Tuning an antibody against a Rhodoluna protein

The target, an unannotated protein from Rhodoluna, presents a largely helical surface to the antibody, with hydrophobic side chains and a histidine set among mostly acidic residues and short loops. The starting antibody, an Fv fragment, covers this patch with its three heavy-chain binding loops, CDR-H1, CDR-H2 and CDR-H3.

Target sequence: MSKPSVLFICVHNAGKSQTAEALMKHLVGDEITVYSAGTGPDEKLAADAVLALAEIGVEVTDQFPKAIDEAILKSVDRVVILGDQAKVESIEGMKAEIETWLIIEPKEMGIQGEQRAAMVRDEILERVEQLAEELLG

Starting antibody: VH: QITLKESGPTLVKPTQTLTLTCTVSGFSLRYFDVNWIRQPPGKALEWLGVIRVVRGELYNAAFMSRLTITKDNSKNQVVLTMNNMDPVDTATYYCARVMGGASKPVFAYWGQGTLVTVSS VL: DIQMTQSPSSLSASVGDRVTITCKASQDISDELAWYQQKPGKAPKLLIYDASTRYTGVPDRFSGSGYGTDFTFTISSLQPEDIATYFCQQYYSYPLTFGQGTKLEIK

This is the structural model for those sequences.
């Protein structure tokens, strides 16, 4: 049977989409092919996202910010934008429709400090867990 | 500090049901799977199964007809139930956690193990 | 199921010797092989994963190599505390399977 695949996208590919990639790999390993990318990638991972994952025992290895690869965008079974700021145009021949997860923005709610990254991590975890169940179902 | 500890009976009669409890600390069953592995005296380790965060239980086919693994996240407990025990099931039973994520099911964290003897 | 065959089943060596243990998989498992040390009455300890990567805190004298079906575990200079049984484990596919072990003794 073919292995399911997903591409997670945000603007910088430093925080939210990297968190989604790390969490899905942690939960289901190689049973799902997991990619992430950014519409304007940063130079390095967001330190607060990495620390929030480490807090629950999830290490990020071999992940880095990168631009969207059009071959990947075209071929994956699911394409998920995290947040409402990354804009991705559909391209001809894509298998998936583009989905959007509106992820909590604690900073916009006036929340500060380390709990912001943990709140974002936890919401992404719930959505990633549900998506993994659907894909492997 | 990550710990796992097996508890339950050490002597079971043939045909009886074995129930073992693994109590975990230093990590959450919300985020990590727990495996059961046994070792008959002087023999190789045998992987029995895993209870996962995603999709629940996966069992070794050799045991699946009489094996049940359950968990209670709030109690930090994973329970192994094995029906119809036979003397060949005499082994040390371990619960174990992988070192990282599900992509590398290599076991860095083991309980101390509990020897279960099946004898009349 | 993927069978893991170790050789030798036992060996004796002197302190300071180079020790080599092999593990053969019944099919291609890429580099998805781990090595464990187990002392009597204790749970296994992870030494090597991904065929050649040492787990945290494992001394440099322990190493592994191989890819596909043939794998080697080496202790470069045997120490007295290395008396144990050593097992390989594949994690390429379920069910996870282990080698029968190699018992290492100091002569």
């Amino acid at each position: 049977m073919s292995k399911p695949s997903v591409l997670f996208i945000c603007v910088h590919n430093a925080g939210k989409s990297q968190t989604a990639e790390a969490l899905m790999k942690h939960l289901v390993g190689d049973e799902i092919t997991v990619y992430s990318a950014g519409t304007g990638p940063d130079e390095k991972l967001a330190a607060d996202a990495v620390l929030a994952l480490a807090e629950i025992g999830v290490e990020v290895t071999d992940q880095f910010p990168k631009a969207i690869d059009e071959a990947i965008l075209k071929s994956v079974d699911r394409v998920v934008i995290l947040g409402d700021q990354a804009k991705v145009e559909s391209i001809e021949g894509m298998k998936a429709e583009i989905e959007t997860w509106l992820i909590i923005e604690p900073k916009e709610m006036g929340i500060q400090g380390e709990q912001r990254a943990a709140m974002v991590r936890d919401e992404i975890l719930e959505r990633v867990e549900q998506l993994a169940e659907e894909l492997l179902g | 500090q990550i710990t796992l500890k097996e508890s339950g009976p050490t002597l079971v009669k043939p045909t009886q049901t074995l129930t073992l409890t693994c109590t975990v600390s230093g990590f959450s069953l919300r985020y990590f799977d727990v495996n059961w592995i046994r070792q008959p005296p002087g023999k190789a380790l045998e992987w029995l199964g895993v209870i996962r965060v995603v999709r629940g239980e996966l069992y070794n086919a050799a045991f699946m007809s009489r094996l049940t693994i359950t968990k209670d996240n709030s109690k930090n407990q994973v329970v192994l139930t094995m029906n119809n025990m036979d003397p060949v099931d005499t082994a040390t039973y371990y619960c174990a956690r992988v070192m990282g994520g599900a992509s590398k099911p290599v076991f860095a964290y083991w309980g101390q193990g509990t020897l279960v003897t099946v004898s009349s | 199921d993927i069978q893991m065959t170790q050789s030798p089943s036992s060996l004796s060596a002197s302190v300071g010797d180079r020790v080599t243990i092999t593990c053969k998989a019944s099919q291609d498992i890429s580099d998805e092989l781990a090595w464990y040390q187990q002392k009597p009455g204790k749970a296994p300890k992870l030494l090597i994963y991904d065929a050649s990567t040492r787990y945290t805190g494992v001394p440099d004298r322990f190493s592994g190599s191989g890819y596909g079906t043939d794998f080697t575990f080496t202790i470069s200079s045997l120490q007295p505390e290395d008396i144990a049984t050593y097992f390989c484990q594949q994690y390429y596919s379920y069910p996870l399977t282990f080698g029968q072990g190699t018992k290492l003794e100091i002569k």

All structures and binding outcomes here come from computation, not measurement. Antibody residues are labelled heavy or light and numbered sequentially along each chain. Each design makes one mutation in the working design, the best one so far.

The first design changes heavy alanine 102 to glycine. In CDR-H3, the alanine rests on target Val28 and forms a backbone-to-backbone hydrogen bond with target His26. In the model, this mutation renders the antibody far less sticky toward the target. No reliable bound arrangement emerges. Glycine lacks a methyl group and has a more flexible backbone, so it probably weakens both interactions.

The second design changes heavy tyrosine 31 to tryptophan in CDR-H1. The tyrosine lies against target Ile56 and Leu125, while its backbone hydrogen-bonds to target His26. After this mutation, the predicted affinity is far lower. The antibody can no longer be placed with confidence, perhaps because the double ring does not fit where the single ring sits.

Next door, heavy phenylalanine 32 to isoleucine replaces a ring that leans on target His26 and Gly57. Compared with the working design, this variant shows a large loss of predicted affinity. Its position on the target is uncertain. A branched side chain may be a poor substitute for a flat ring against histidine and glycine.

The fourth design changes light tyrosine 94 to threonine, at a CDR-L3 position with no lasting contact with the target. Predicted binding surpasses that of the working design. The threonine makes no lasting contact either, so the contacts do not explain the gain. The mutation is carried forward.

On this new background, heavy alanine 102 to glycine is tried again, replacing the residue that holds target His26 and Val28. The mutation is predicted to make the antibody less sticky. Glycine only brushes target Lys25, His26, Gly29 and Asp30, and the backbone hydrogen bond is gone. Light Glu32 no longer sits near the like-charged target Asp30, but that relief apparently cannot make up for a looser CDR-H3.

The sixth design changes heavy arginine 30 to leucine. This CDR-H1 arginine lies along target Leu125 and forms a salt bridge with target Glu129. After the mutation, the computed affinity is about the same, and the arginine stays. Leucine merely grazes target Glu129. The salt bridge seems to add little, as often happens when water competes for both charges.

Heavy valine 98 to threonine puts a hydroxyl at a CDR-H3 position that has no persistent target contact. Relative to the working design, the variant shows essentially no change in predicted affinity and is not kept. Threonine does not engage the target either, and heavy Val54 loses a contact with target Glu129. The similar shapes of valine and threonine may explain the tolerance.

The eighth design changes heavy glycine 101 to leucine, where CDR-H3 just skims target His26. Modelled binding trails far behind that of the working design. Leucine makes only glancing contact with target Lys25 and His26, and heavy Ala102 comes away from target Val28, although heavy Tyr31 gains a hydrogen bond to target Asp122. The loop probably needs glycine's small size or backbone freedom to seat its neighbour.

In CDR-H2, heavy valine 54 to leucine enlarges a residue nestled among target Leu27, Val28, Glu129, Ala132 and Glu133. The mutation leaves the modelled antibody about as sticky as before, so valine is retained. Leucine touches only the two glutamates, and the backbone of heavy Arg55 loses its hydrogen bond to target Glu133. The contacts do not explain why these losses cost so little.

The tenth design changes heavy tyrosine 31 to asparagine, replacing the ring that covers target Ile56 and Leu125. After this mutation, the expected affinity is much lower. The model finds no dependable binding position. A short polar amide probably cannot cover those hydrophobic side chains as tyrosine does.

Heavy arginine 30 to valine revisits the residue that meets target Leu125 and pairs with target Glu129. Against the working design, the variant shows no appreciable change in computed affinity and is set aside. Valine hardly reaches either residue. Meanwhile, heavy Tyr31 gains a hydrogen bond to target Asp122, heavy Val53 meets target Glu129, and light Glu32 is no longer close to target Asp30. These shifts may compensate, though the leucine result also suggests that the salt bridge is dispensable.

The twelfth design changes heavy serine 103 to proline, where CDR-H3 rests on target Gly29. Predicted binding falls far short of the working design's. Proline touches target Lys25, His26 and Gly29, heavy Tyr31 bonds to target Asp122, and heavy Val53 reaches target Glu129. However, heavy Ala102 loses both its hydrogen bond to target His26 and its contact with target Val28. The rigid proline likely bends the loop away from interactions worth more than the new ones.

Heavy valine 54 to arginine puts a long, charged side chain where valine contacts target Leu27, Val28, Glu129, Ala132 and Glu133. In the prediction, this makes the antibody far less sticky. No trustworthy complex emerges. Despite the nearby glutamates, this partly hydrophobic site, which accepts valine or leucine, probably cannot accommodate arginine's length and charge.

The fourteenth design changes heavy phenylalanine 32 to tryptophan, enlarging the ring over target His26 and Gly57. After this mutation, the predicted affinity is higher, and the variant becomes the working design. Tryptophan keeps both contacts and adds a hydrogen bond to the backbone of target Ile56. Heavy Tyr31 now also presses against target Asp122 and hydrogen-bonds to it and to target Arg121. The likely advantage is a flat face combined with a ring NH donor, which may also help settle the adjacent tyrosine.

Heavy tyrosine 31 to glutamine then replaces the residue that contacts target Ile56, Asp122 and Leu125 and hydrogen-bonds to target Arg121 and Asp122. Compared with the working design, the variant shows a large loss of modelled affinity. Glutamine keeps the backbone bond to target His26 and still touches target Ile56 and Leu125, but loses the charged pair. Heavy Arg30 also lets go of target Leu125 and Glu129, and heavy Ser103 leaves target Gly29. Taken with tryptophan and asparagine, this suggests that the site needs tyrosine's particular shape and hydroxyl.

The best design overall carries light tyrosine 94 to threonine and heavy phenylalanine 32 to tryptophan, and it is predicted to bind far better than the starting antibody.

Its sequence: VH: QITLKESGPTLVKPTQTLTLTCTVSGFSLRYWDVNWIRQPPGKALEWLGVIRVVRGELYNAAFMSRLTITKDNSKNQVVLTMNNMDPVDTATYYCARVMGGASKPVFAYWGQGTLVTVSS VL: DIQMTQSPSSLSASVGDRVTITCKASQDISDELAWYQQKPGKAPKLLIYDASTRYTGVPDRFSGSGYGTDFTFTISSLQPEDIATYFCQQYYSTPLTFGQGTKLEIK

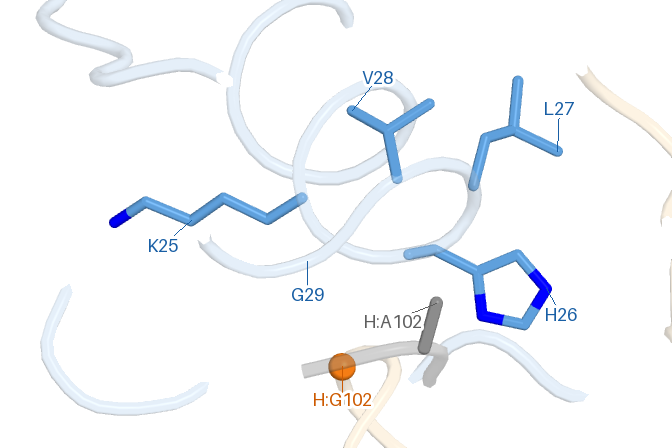
Heavy alanine 102 to glycine, laid onto the earlier design's pose, with the old residue gray, the new one orange and target Lys25 through Gly29 blue. Only one of the repeated predictions is pictured each time, with dashes for its possible hydrogen bonds; some don't hold up in repeat predictions, and the text doesn't count them.



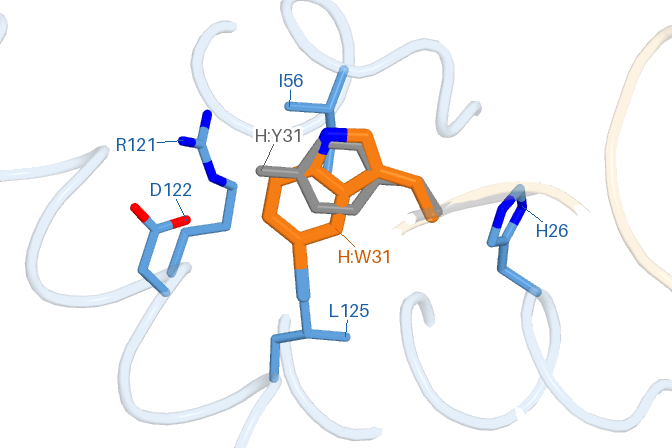
Heavy tyrosine 31 to tryptophan beside target His26, Ile56, Asp122 and Leu125.



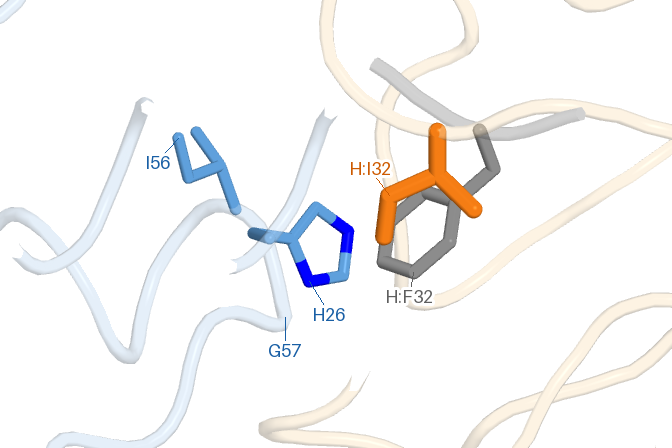
Heavy phenylalanine 32 to isoleucine beside target His26, Ile56 and Gly57.



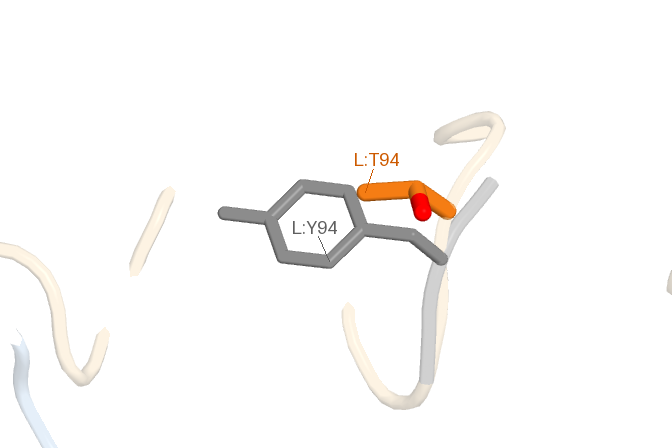
Light tyrosine 94 to threonine, with no target residue close enough to draw.



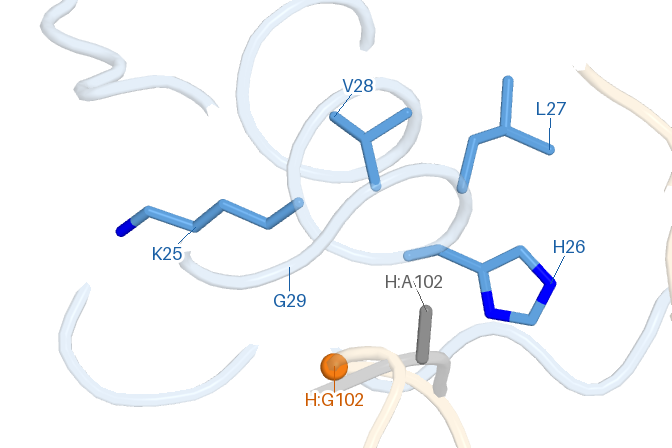
Heavy alanine 102 to glycine beside target Lys25 through Gly29.



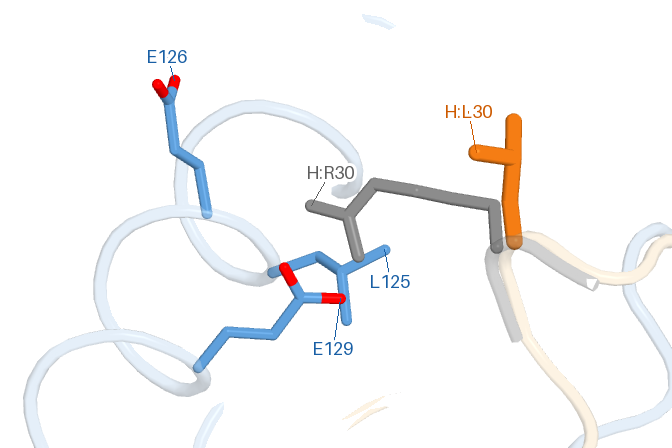
Heavy arginine 30 to leucine with target Leu125, Glu126 and Glu129.



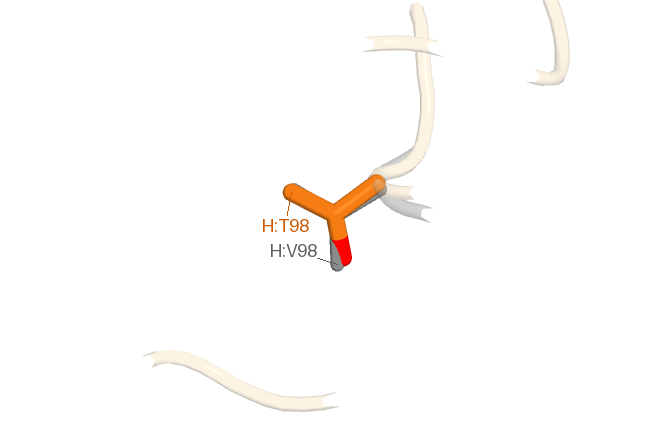
Heavy valine 98 to threonine, with no target residue near enough to show.



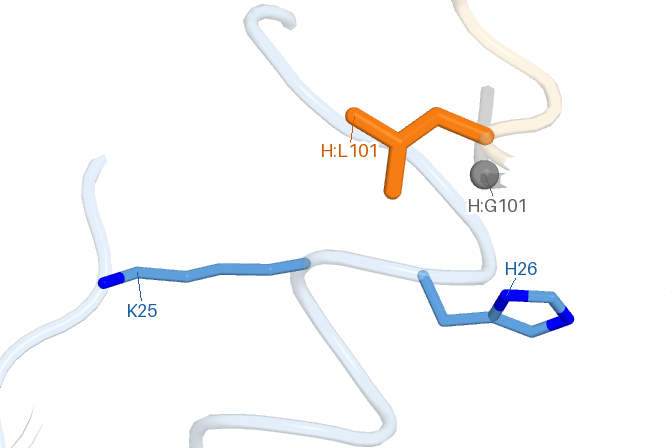
Heavy glycine 101 to leucine with target Lys25 and His26.



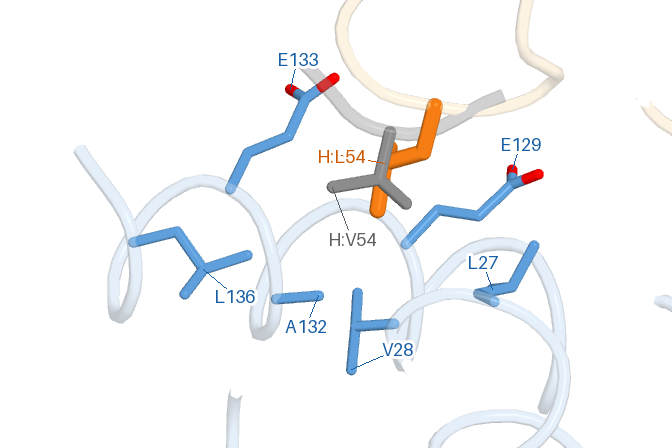
Heavy valine 54 to leucine among target Leu27, Val28, Glu129 and Glu133.



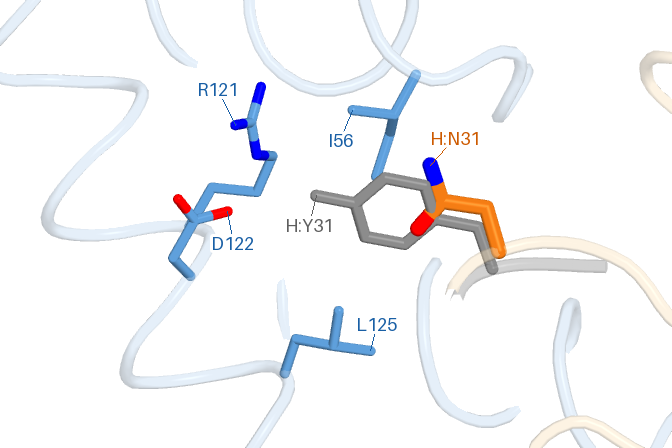
Heavy tyrosine 31 to asparagine, laid onto the earlier design's pose, with target Ile56, Arg121, Asp122 and Leu125.



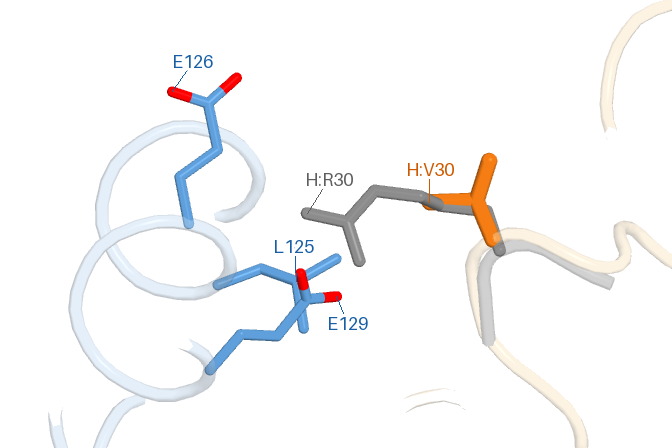
Heavy arginine 30 to valine with target Leu125, Glu126 and Glu129.



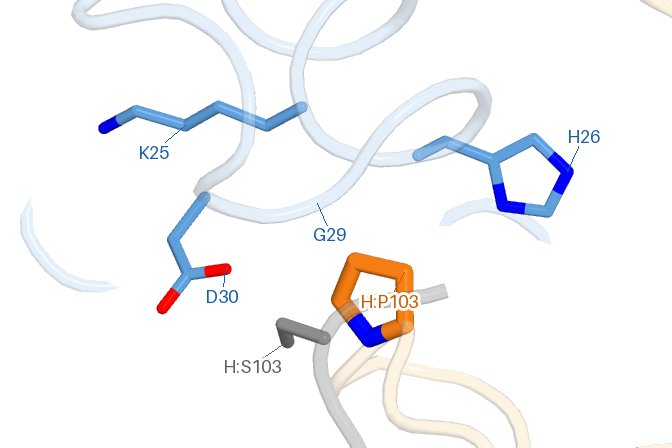
Heavy serine 103 to proline beside target Lys25, His26, Gly29 and Asp30.



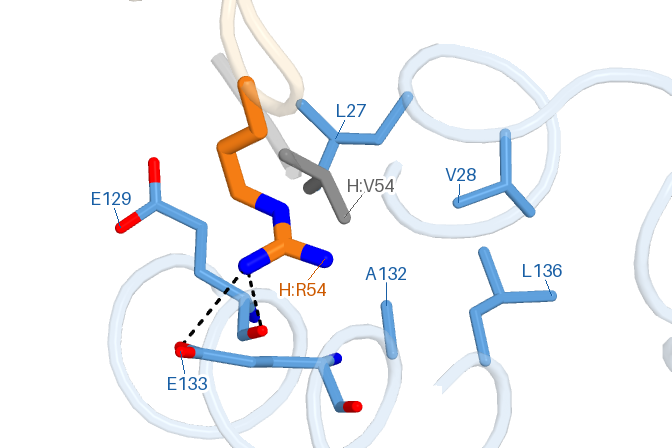
Heavy valine 54 to arginine with target Leu27, Val28, Glu129 and Glu133.



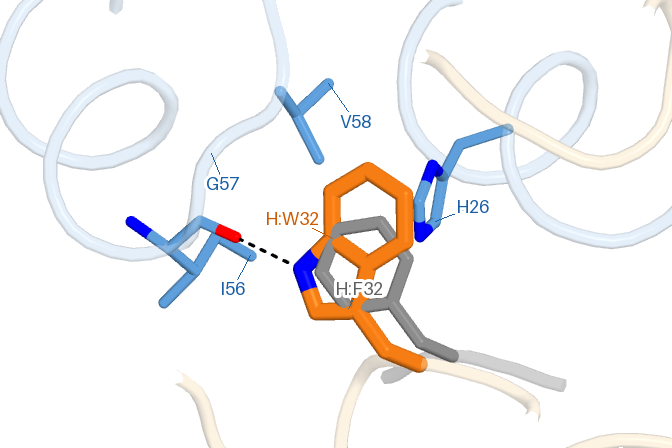
Heavy phenylalanine 32 to tryptophan with target His26, Ile56, Gly57 and Val58.



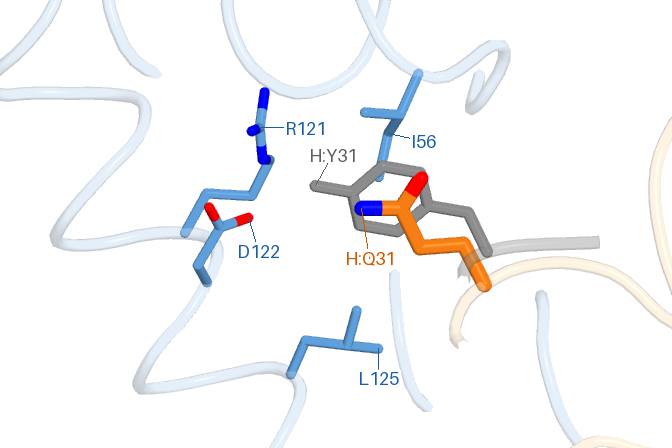
Heavy tyrosine 31 to glutamine with target Ile56, Arg121, Asp122 and Leu125.



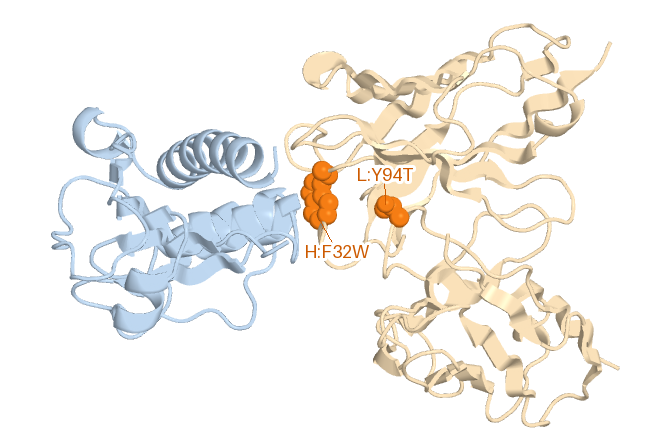
The whole final complex, with the target pale blue, the antibody pale orange and the mutated side chains as orange spheres.

The predictions favor a binder that grips the region around target His26 with both CDR-H1 and CDR-H3. They prefer tyrosine at heavy 31, spanning hydrophobic and charged partners, and tryptophan at heavy 32, offering a flat ring and a hydrogen bond. In CDR-H3 they favor the small heavy Gly101, Ala102 and Ser103, and penalize bulk at 101, glycine at 102 and proline at 103. Heavy 54 suits a modest hydrophobic side chain rather than arginine, while heavy 30 can do without its charge. Threonine is preferred at light 94 for reasons the contacts do not reveal. Above all, the predictions discourage adding contacts at the cost of unseating heavy Ala102 from target His26 and Val28.